The starting design is a 118-residue nanobody that sets all three CDR loops against a methyltransferase small domain-containing protein from Thermoprotei.

Target sequence: MNEIILSIDDLKIKFCKQVYQPSDDSYLLYDTVKQLKLKGKIAEVGSGTGLITLMLAHNNLVIASDLNIMAAKCTLENLKNNNLDDNVDVLCCDNLTPIRDGEIFDYIVFNPPYIPTKTINEEDISWSGGKEGIEVTINFLKESIKRLKQSGRIVCVLSSIMNLKALTKYIEELGYKTKILTKKNFFFETLYVVIIEKPSI

Starting design: EVQLVESGGRLVRTGGSLRLSCAASGSTFGISSMGWFRQAPGKEREVVALIDFNRPITYHADFVKGRFTISRDNAKNTVYLQMNSLKPEDTAVYYCAAELIRSNRLYWGQGTQVTVSS

This is the structural model for those sequences.
């Protein structure tokens, strides 16, 4: 069976069975994060094929996690195939739960599943966002702030099909603000890449 | 490159039914969604229905609610528009359109004429 291999910049990314293939949300995040030139200790939750993780691994220490064991294996295989595995730990886990609480990460990056469903596991965890499309993202935020530095930032994909009003209210209640970095319109949705961070001063 | 070919447009009577087909060919691997648009004489092109290829979501415009249904056949890279209870106001050229992953442009078919007679 022929493998599908994405060539992007200097990376070669194999698509793996049972792993979410990069799509417009993935590429919007990739391009945005690349332009930010992030430096530091970084986590990516929901690494999938490893597209974002591999790009970040060039200049950073990265922890990549995915709830799907096939995705974690795919990320690791792609890291090895690109000689980038020395700077990355790959975990199969829920969010960052194996990582102790504390001011650890400079950045946490996430492309959530965001399609509204009755429950998170109703159909396919690759795209199911739970109630109003935000339940998975809220859970991610709860776990991430426990491990984010005070000056740390979260970089995340959001979609107009989510209840963004409720989500941004929740983020503000946590003491954070949201800034839109990139916005792009599609047939069904507008996709945003945002930074979530503590307010200045 | 992706090419889209519509078929099935013809003259039908008020109250009749019609099924349009749109076959996608070429580099179809990256299609993320497809849809049907229409343009009546002297009017702007408007969305009729949309279907996502990766998620279980569709859209139907309010003016076709309950009368038109978009569907697809994954095995043939073909999208259909089932049109029921046709009205003279549905007379238009119907266009198929596709979004491709990481593309800055839409791909359009040549259009197929639907004419609904009184």
């Amino acid at each position: 069976m022929n493998e599908i291999i994405l060539s992007i910049d200097d990376l070669k990314i194999k698509f793996c069975k049972q792993v979410y293939q990069p799509s417009d949300d993935s590429y919007l995040l990739y391009d945005t994060v690349k332009q930010l030139k992030l430096k530091g200790k970084i986590a990516e939750v929901g690494s999938g094929t490893g597209l974002i993780t591999l790009m970040l691994a060039h200049n950073n220490l990265v922890i990549a996690s995915d709830l799907n064991i096939m995705a974690a294996k795919c990320t690791l295989e792609n890291l090895k195939n690109n000689n980038l595995d020395d700077n990355v730990d790959v975990l199969c886990c829920d969010n960052l739960t194996p990582i102790r609480d504390g001011e650890i990460f400079d950045y946490i990056v996430f492309n959530p599943p965001y399609i509204p469903t009755k429950t998170i596991n109703e159909e396919d965890i690759s795209w199911s966002g739970g109630k109003e499309g935000i339940e998975v993202t809220i859970n991610f935020l709860k776990e991430s702030i426990k491990r984010l530095k005070q000056s740390g930032r979260i970089v995340c994909v959001l979609s107009s099909i989510m209840n963004l009003k409720a989500l941004t209210k929740y983020i503000e209640e946590l003491g954070y603000k949201t800034k839109i970095l990139t916005k792009k319109n599609f047939f069904f949705e507008t996709l945003y890449v945002v930074i979530i961070e503590k307010p200045s001063i | 490159e992706v090419q889209l070919v519509e078929s099935g447009g013809r003259l039908v009577r008020t109250g009749g039914s019609l099924r349009l087909s749109c076959a996608a060919s070429g580099s179809t691997f990256g299609i993320s969604s497809m849809g049907w648009f229409r343009q009546a004489p002297g009017k702007e092109r408007e969305v009729v229905a949309l279907i996502d290829f990766n998620r279980p979501i569709t859209y139907h415009a309010d003016f076709v609610k309950g009368r038109f249904t978009i569907s697809r056949d994954n095995a043939k890279n073909t999208v259909y528009l089932q049109m029921n209870s046709l009205k003279p106001e549905d007379t238009a050229v119907y266009y198929c359109a596709a979004e491709l992953i990481r593309s800055n442009r839409l791909y359009w078919g040549q259009g197929t004429q639907v004419t609904v007679s009184s």

Numbering is sequential along each chain and follows no antibody scheme. All structures and binding outcomes here come from computational prediction, not measurement.

The binder gathers Ser33, Phe37, Leu50, Asp52, Ile57, Tyr59, Glu99 and Leu106 around a target loop bearing Phe187 and Phe188. In CDR2, Arg55 forms a salt bridge with target Glu189, while Ile101 and Arg102 of CDR3 lie against the target helix at Tyr27. Each variant is ranked against the reference, the best design so far, beginning with this one.

## Design 1: Gly30Arg

Gly30Arg, in CDR1, gives a large predicted gain. Glycine has no lasting contact, whereas arginine rests against target Gln21 and hydrogen bonds to both it and the backbone of target Pro22. This new attachment appears to outweigh the loss of the salt bridge between binder Arg102 and target Asp31. The design becomes the reference.

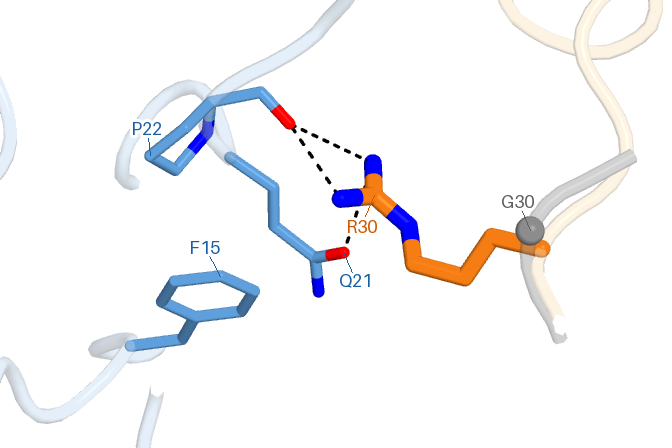
Gly30Arg beside target Phe15, Gln21 and Pro22, with the old residue gray, the new one orange and the target blue. The close-ups each come from a single predicted structure, whose polar contacts are dashed; the description keeps to bonds found in a majority of the models.

## Design 2: Ser33Gln + Thr58Ala + Tyr59Trp

The predicted effect of Ser33Gln + Thr58Ala + Tyr59Trp is negative. Ser33 touches only target Phe188; glutamine adds Phe187 and a hydrogen bond to the Phe188 backbone. Trp59 also packs on that second ring, and position 58 stays peripheral. Despite these additions, and with Arg30 losing its bond to target Gln21, the design does not displace the reference.

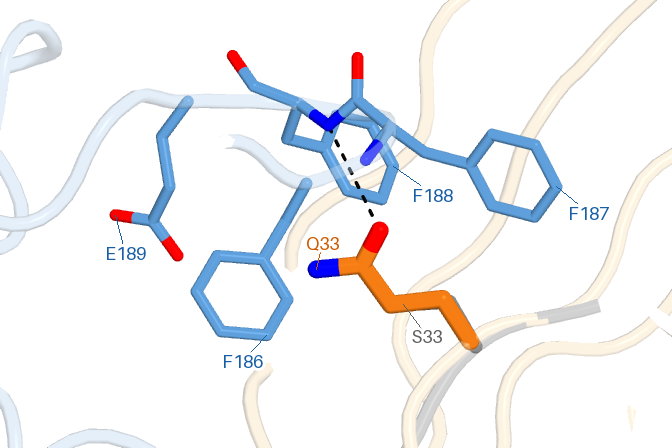
Ser33Gln with target Phe186, Phe187, Phe188 and Glu189.

## Design 3: Ser33Gln

Ser33Gln alone is also inferior by the score. Glutamine again reaches both target Phe187 and Phe188, and binder Tyr59 gains contact with the latter. The contacts do not explain the loss, though the longer side chain may fit awkwardly here.

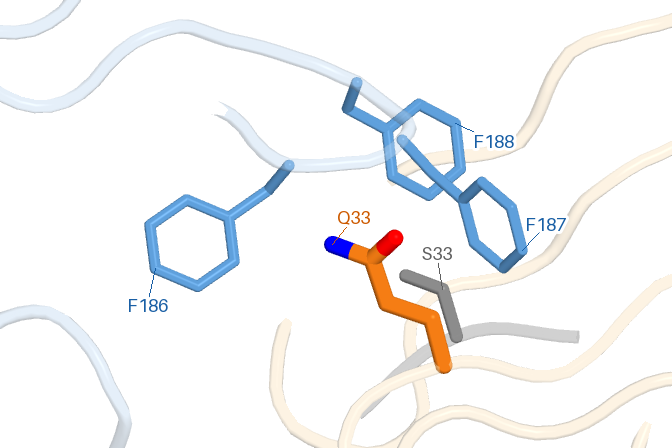
Ser33Gln with target Phe186, Phe187 and Phe188.

## Design 4: Ser32Glu + Ile51Leu

Ser32Glu + Ile51Leu is predicted to be severely damaging. In the reference, Ser32 hydrogen bonds to target Asp24, and Ile51 only grazes target Phe188. The variant cannot be placed reliably, so its contacts are unknown. Repulsion between glutamate and Asp24 is plausible, but Ile51Leu may also contribute.

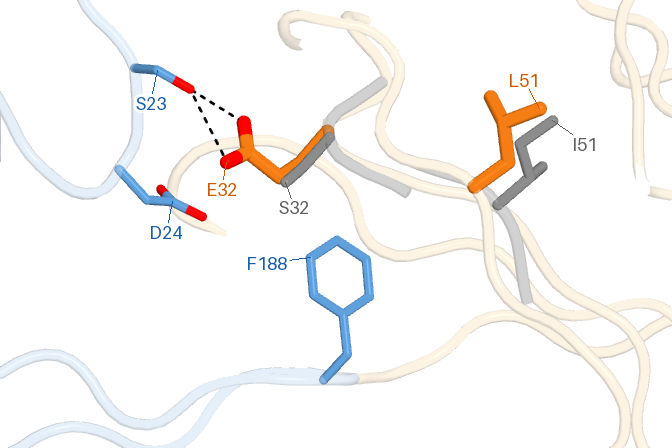
Ser32Glu and Ile51Leu with target Ser23, Asp24 and Phe188.

## Design 5: Leu50Asn + Leu100Ile

Leu50Asn + Leu100Ile is predicted to be advantageous, and both replacements enter the reference. Asn50 keeps leucine's contacts with target Phe187 and Phe188, while position 100 gives up a marginal touch on target Asp24. Binder Val47 and Tyr59 now meet Phe187 in place of Phe37, and Ser32 loses its hydrogen bond. A polar residue is an unexpected partner for two aromatic rings, so the benefit may lie in this repacking.

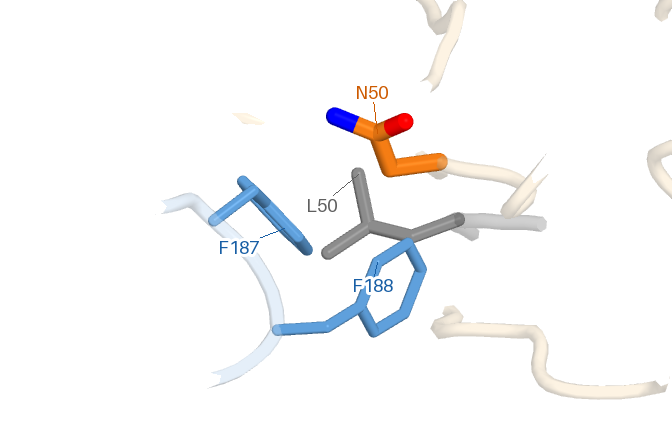
Leu50Asn against target Phe187 and Phe188.

## Design 6: Asn50Trp + Glu99Met

Asn50Trp + Glu99Met brings a predicted loss. Tryptophan retains both target phenylalanines, but binder Ser33 and Asp52 lose Phe188, perhaps through crowding. Methionine still touches target Phe186, yet lacks glutamate's hydrogen bond to the Phe187 backbone. Either replacement could be responsible.

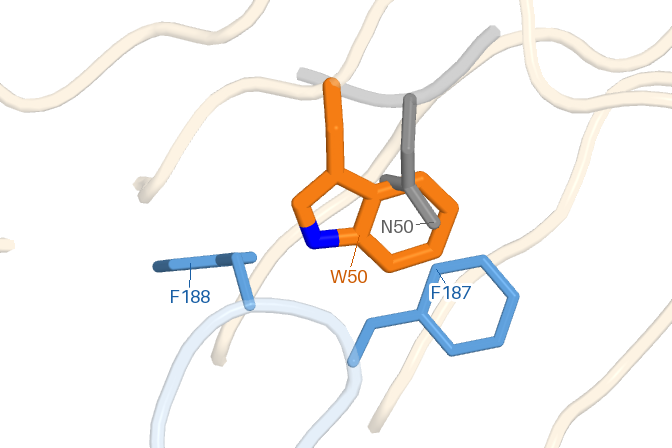
Asn50Trp against target Phe187 and Phe188.

## Design 7: Asn50Met + Ile57Phe + Asn104Asp

Asn50Met + Ile57Phe + Asn104Asp is superior by the score and becomes the reference. Methionine offers target Phe187 and Phe188 a flexible, nonpolar partner. Where Ile57 packs only on Phe188, phenylalanine also reaches target Ile115 and Ile161. In CDR3, aspartate turns a hydrogen bond with target Lys184 into a salt bridge. All three changes make chemical sense, but their shares cannot be separated.

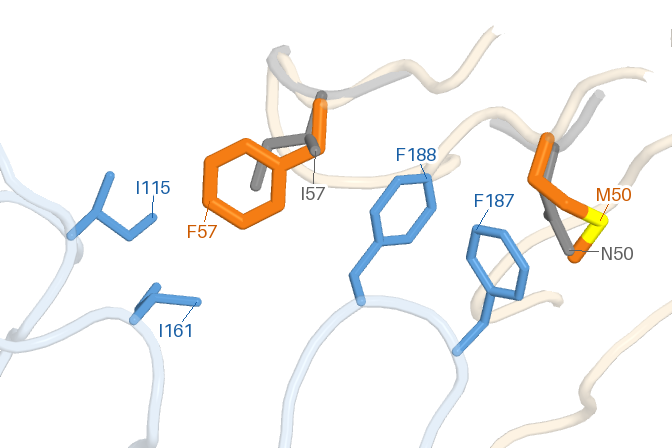
Ile57Phe and Asn50Met among target Ile115, Ile161, Phe187 and Phe188.

## Design 8: Arg102His

Arg102His is predicted to be tolerated, ranking about level with the reference, which keeps arginine. Histidine loses target Ile8 but preserves the packing on target Tyr27 and the hydrogen bond to Asp24. That bond uses the binder's backbone, which may explain why a different side chain can serve.

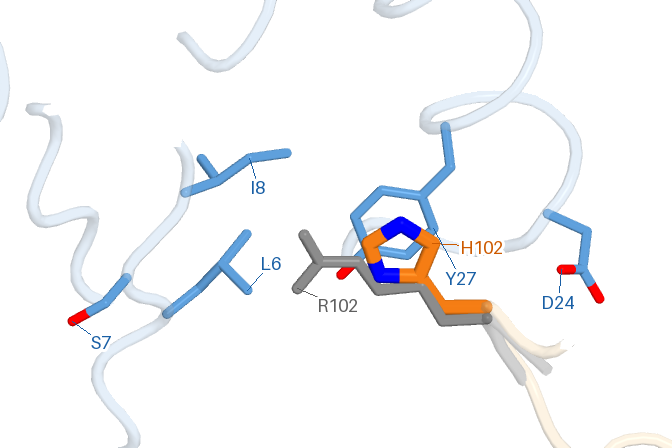
Arg102His near target Ile8, Asp24 and Tyr27.

## Design 9: Ser33Asp + Met50Leu + Glu99Asp

A large predicted loss follows Ser33Asp + Met50Leu + Glu99Asp. One carbon shorter than glutamate, Asp99 loses the packing on target Phe186 and Phe187 and the backbone bond, and sits near the like charge of target Asp24. Asp33 puts another charge against target Phe187 and Phe188. Since Leu50 keeps methionine's partners, the aspartates are the likelier causes.

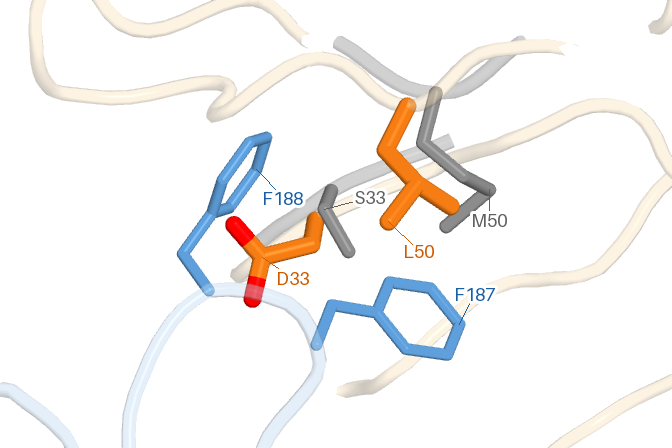
Met50Leu and Ser33Asp with target Phe187 and Phe188.

## Design 10: Met50Pro + Asn54Glu + Phe57His

The predicted effect of Met50Pro + Asn54Glu + Phe57His is strongly negative. Histidine merely brushes target Ile115, giving up phenylalanine's broad hydrophobic contact. Proline still touches target Phe187 and Phe188 but may distort its own strand. Glu54 gains a hydrogen bond to target Ser23, while Arg102 loses its bond to target Asp24.

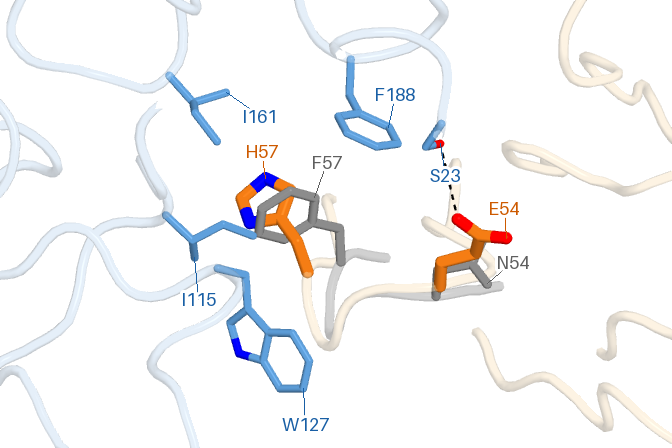
Phe57His and Asn54Glu with target Ser23, Ile115, Trp127, Ile161 and Phe188.

## Design 11: Arg30Tyr + Glu99Trp + Ser103Gln

Arg30Tyr + Glu99Trp + Ser103Gln is inferior by the score. Two hydrogen bonds to the target backbone disappear: Arg30 to Pro22 and Glu99 to Phe187. Tyr30 scarcely reaches target Leu6, and Gln103 holds no contact. Trp99 bonds to target Asp24 and binder Phe29 gains packing, apparently without making up the difference.

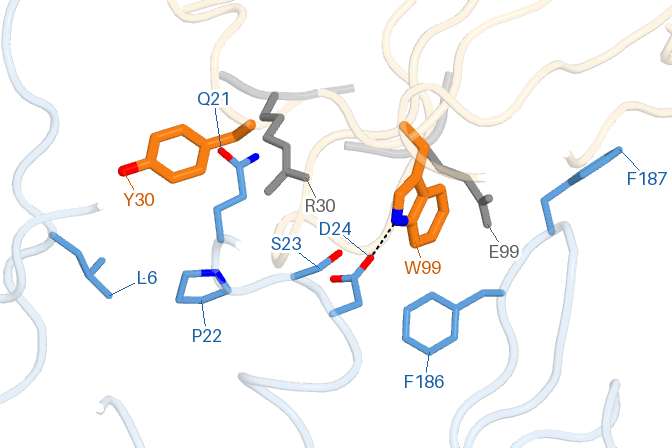
Glu99Trp and Arg30Tyr near target Leu6, Pro22, Asp24, Phe186 and Phe187.

## Design 12: Ser32Ala + Arg55Gln + Tyr59Lys

Ser32Ala + Arg55Gln + Tyr59Lys is predicted to be very damaging. Neutral Gln55 touches target Ile115 and Trp127 but cannot keep the salt bridge to Glu189. Lys59 retains target Phe188 and loses Phe187, bringing a charge where there was a ring. Position 32 remains marginal, so the CDR2 replacements probably matter more.

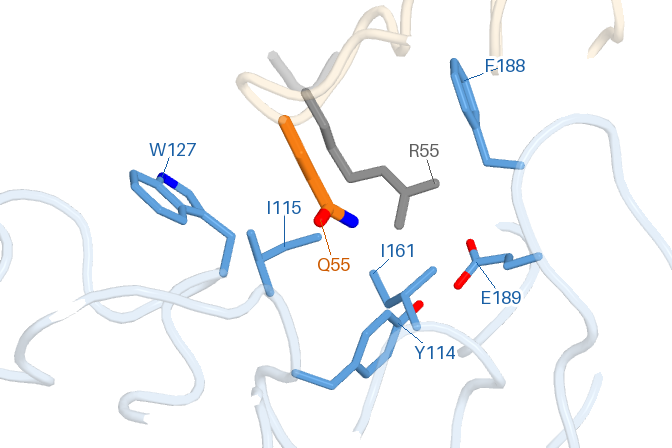
Arg55Gln near target Ile115, Trp127 and Glu189.

## Design 13: Arg30Asn

Arg30Asn produces a large predicted loss. The hydrogen bond to the target Pro22 backbone vanishes, and asparagine finds no stable partner. Together with the glycine and tyrosine variants, this suggests that the site needs arginine's combination of reach and hydrogen bond donors.

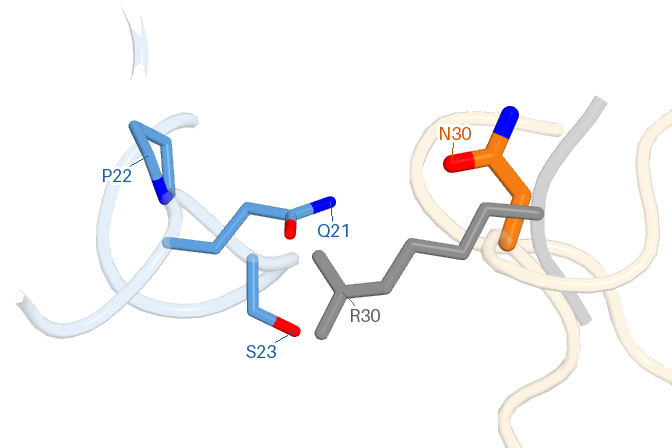
Arg30Asn with target Gln21, Pro22 and Ser23.

## Design 14: Ser33Asn + Met50Leu + Ile101Leu

The predicted effect of Ser33Asn + Met50Leu + Ile101Leu is about neutral, and the reference stands. Both leucines inherit their predecessors' contacts, Leu101 with target Ser23, Asp24 and Tyr27. Asn33 touches target Phe187 as well as Phe188. Smaller than glutamine and uncharged, it seems acceptable, at least in this combination.

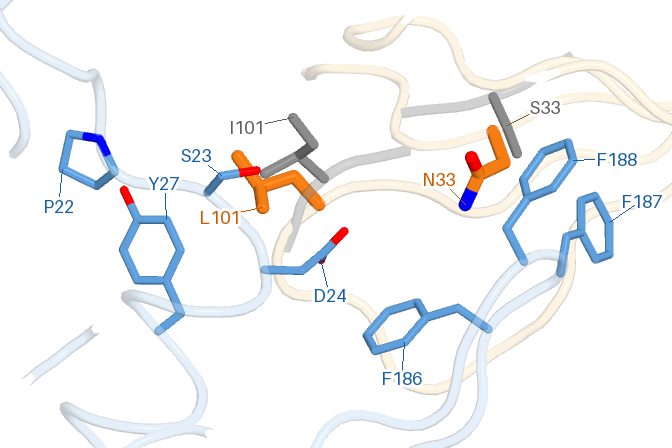
Ile101Leu and Ser33Asn near target Ser23, Asp24, Tyr27, Phe187 and Phe188.

## Design 15: Ser32Ile + Thr58Ile + Arg102Glu

Ser32Ile + Thr58Ile + Arg102Glu is far inferior by the score. Glu102 loses arginine's contacts with target Ile8, Asp24 and Tyr27, possibly repelled by this acidic region. Ile32 now presses on target Asp24 and Phe186, while position 58 stays peripheral. Arg30 also loses its bond to target Pro22, suggesting a wider shift in the pose.

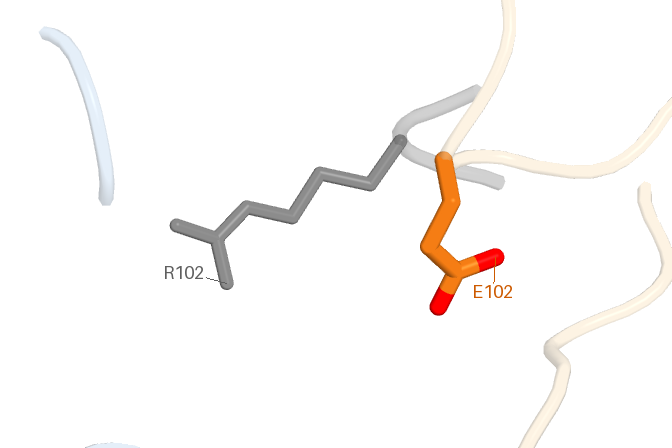
Arg102Glu, with the old binder laid onto the new pose and no target residue near enough to draw.

## Design 16: Arg55Val + Arg102Tyr

With Arg55Val + Arg102Tyr, the predicted effect is negative. Tyrosine preserves the contacts of Arg102 and adds a hydrogen bond to target Asp31. Valine touches target Trp127 but loses Ile115 and the Glu189 salt bridge. As in design 12, losing that charge pair is a likely cost, though neither design isolates it.

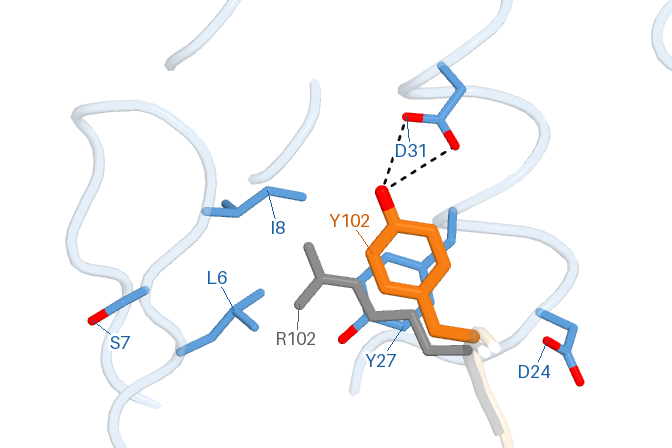
Arg102Tyr near target Ile8, Asp24, Tyr27 and Asp31.

## Design 17: Ser33Leu

Ser33Leu is predicted to be highly damaging. Leucine touches target Phe188 just as serine does, but binder Glu99 loses its packing on target Phe186 and Phe187 along with its backbone bond. The bulky, branched side chain seems to displace this neighbor.

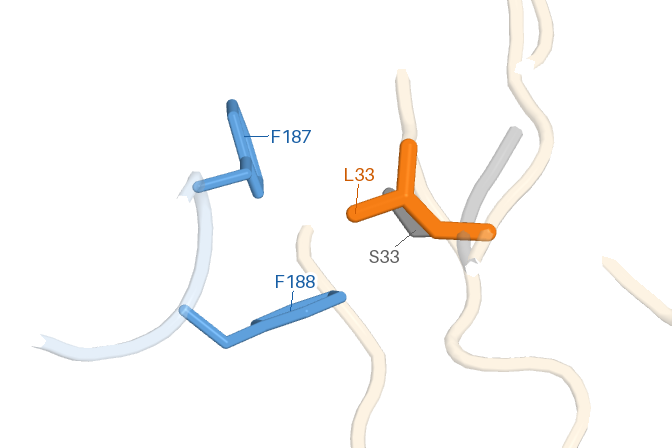
Ser33Leu against target Phe187 and Phe188.

## What the target asks of a binder

Design 7 is the best of the series, far superior to the start by the score. It differs from the start by Gly30Arg + Leu50Met + Ile57Phe + Leu100Ile + Asn104Asp, and its interface is predicted with confidence.

Final design: EVQLVESGGRLVRTGGSLRLSCAASGSTFRISSMGWFRQAPGKEREVVAMIDFNRPFTYHADFVKGRFTISRDNAKNTVYLQMNSLKPEDTAVYYCAAEIIRSDRLYWGQGTQVTVSS

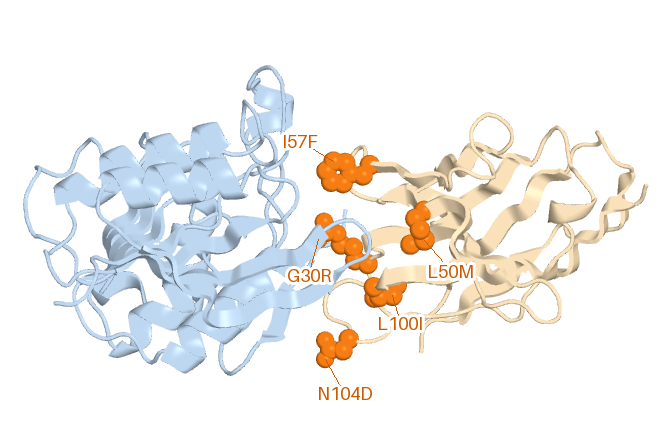
The final complex, with the target pale blue, the binder pale orange and side chains that differ from the start as orange spheres.

The predictions favor a largely nonpolar cradle for target Phe187 and Phe188, built from binder Val47, Met50, Phe57 and Tyr59, with a small, neutral residue at 33. Around it they favor polar side chains with the reach and charge to meet the target: Arg30 for the Pro22 backbone, Glu99 for the Phe187 backbone, Arg55 for Glu189 and Asp104 for Lys184. Of these four, only Arg30 is tested alone. Against the target helix, an aliphatic residue suits binder position 101, and arginine or histidine suits 102.

They disfavor shortening Arg30 or placing glutamine or leucine at 33. Less directly, the combined replacements argue against losing Arg55, Phe57 or Glu99, and against acidic side chains at binder positions 32 and 102, near target Asp24.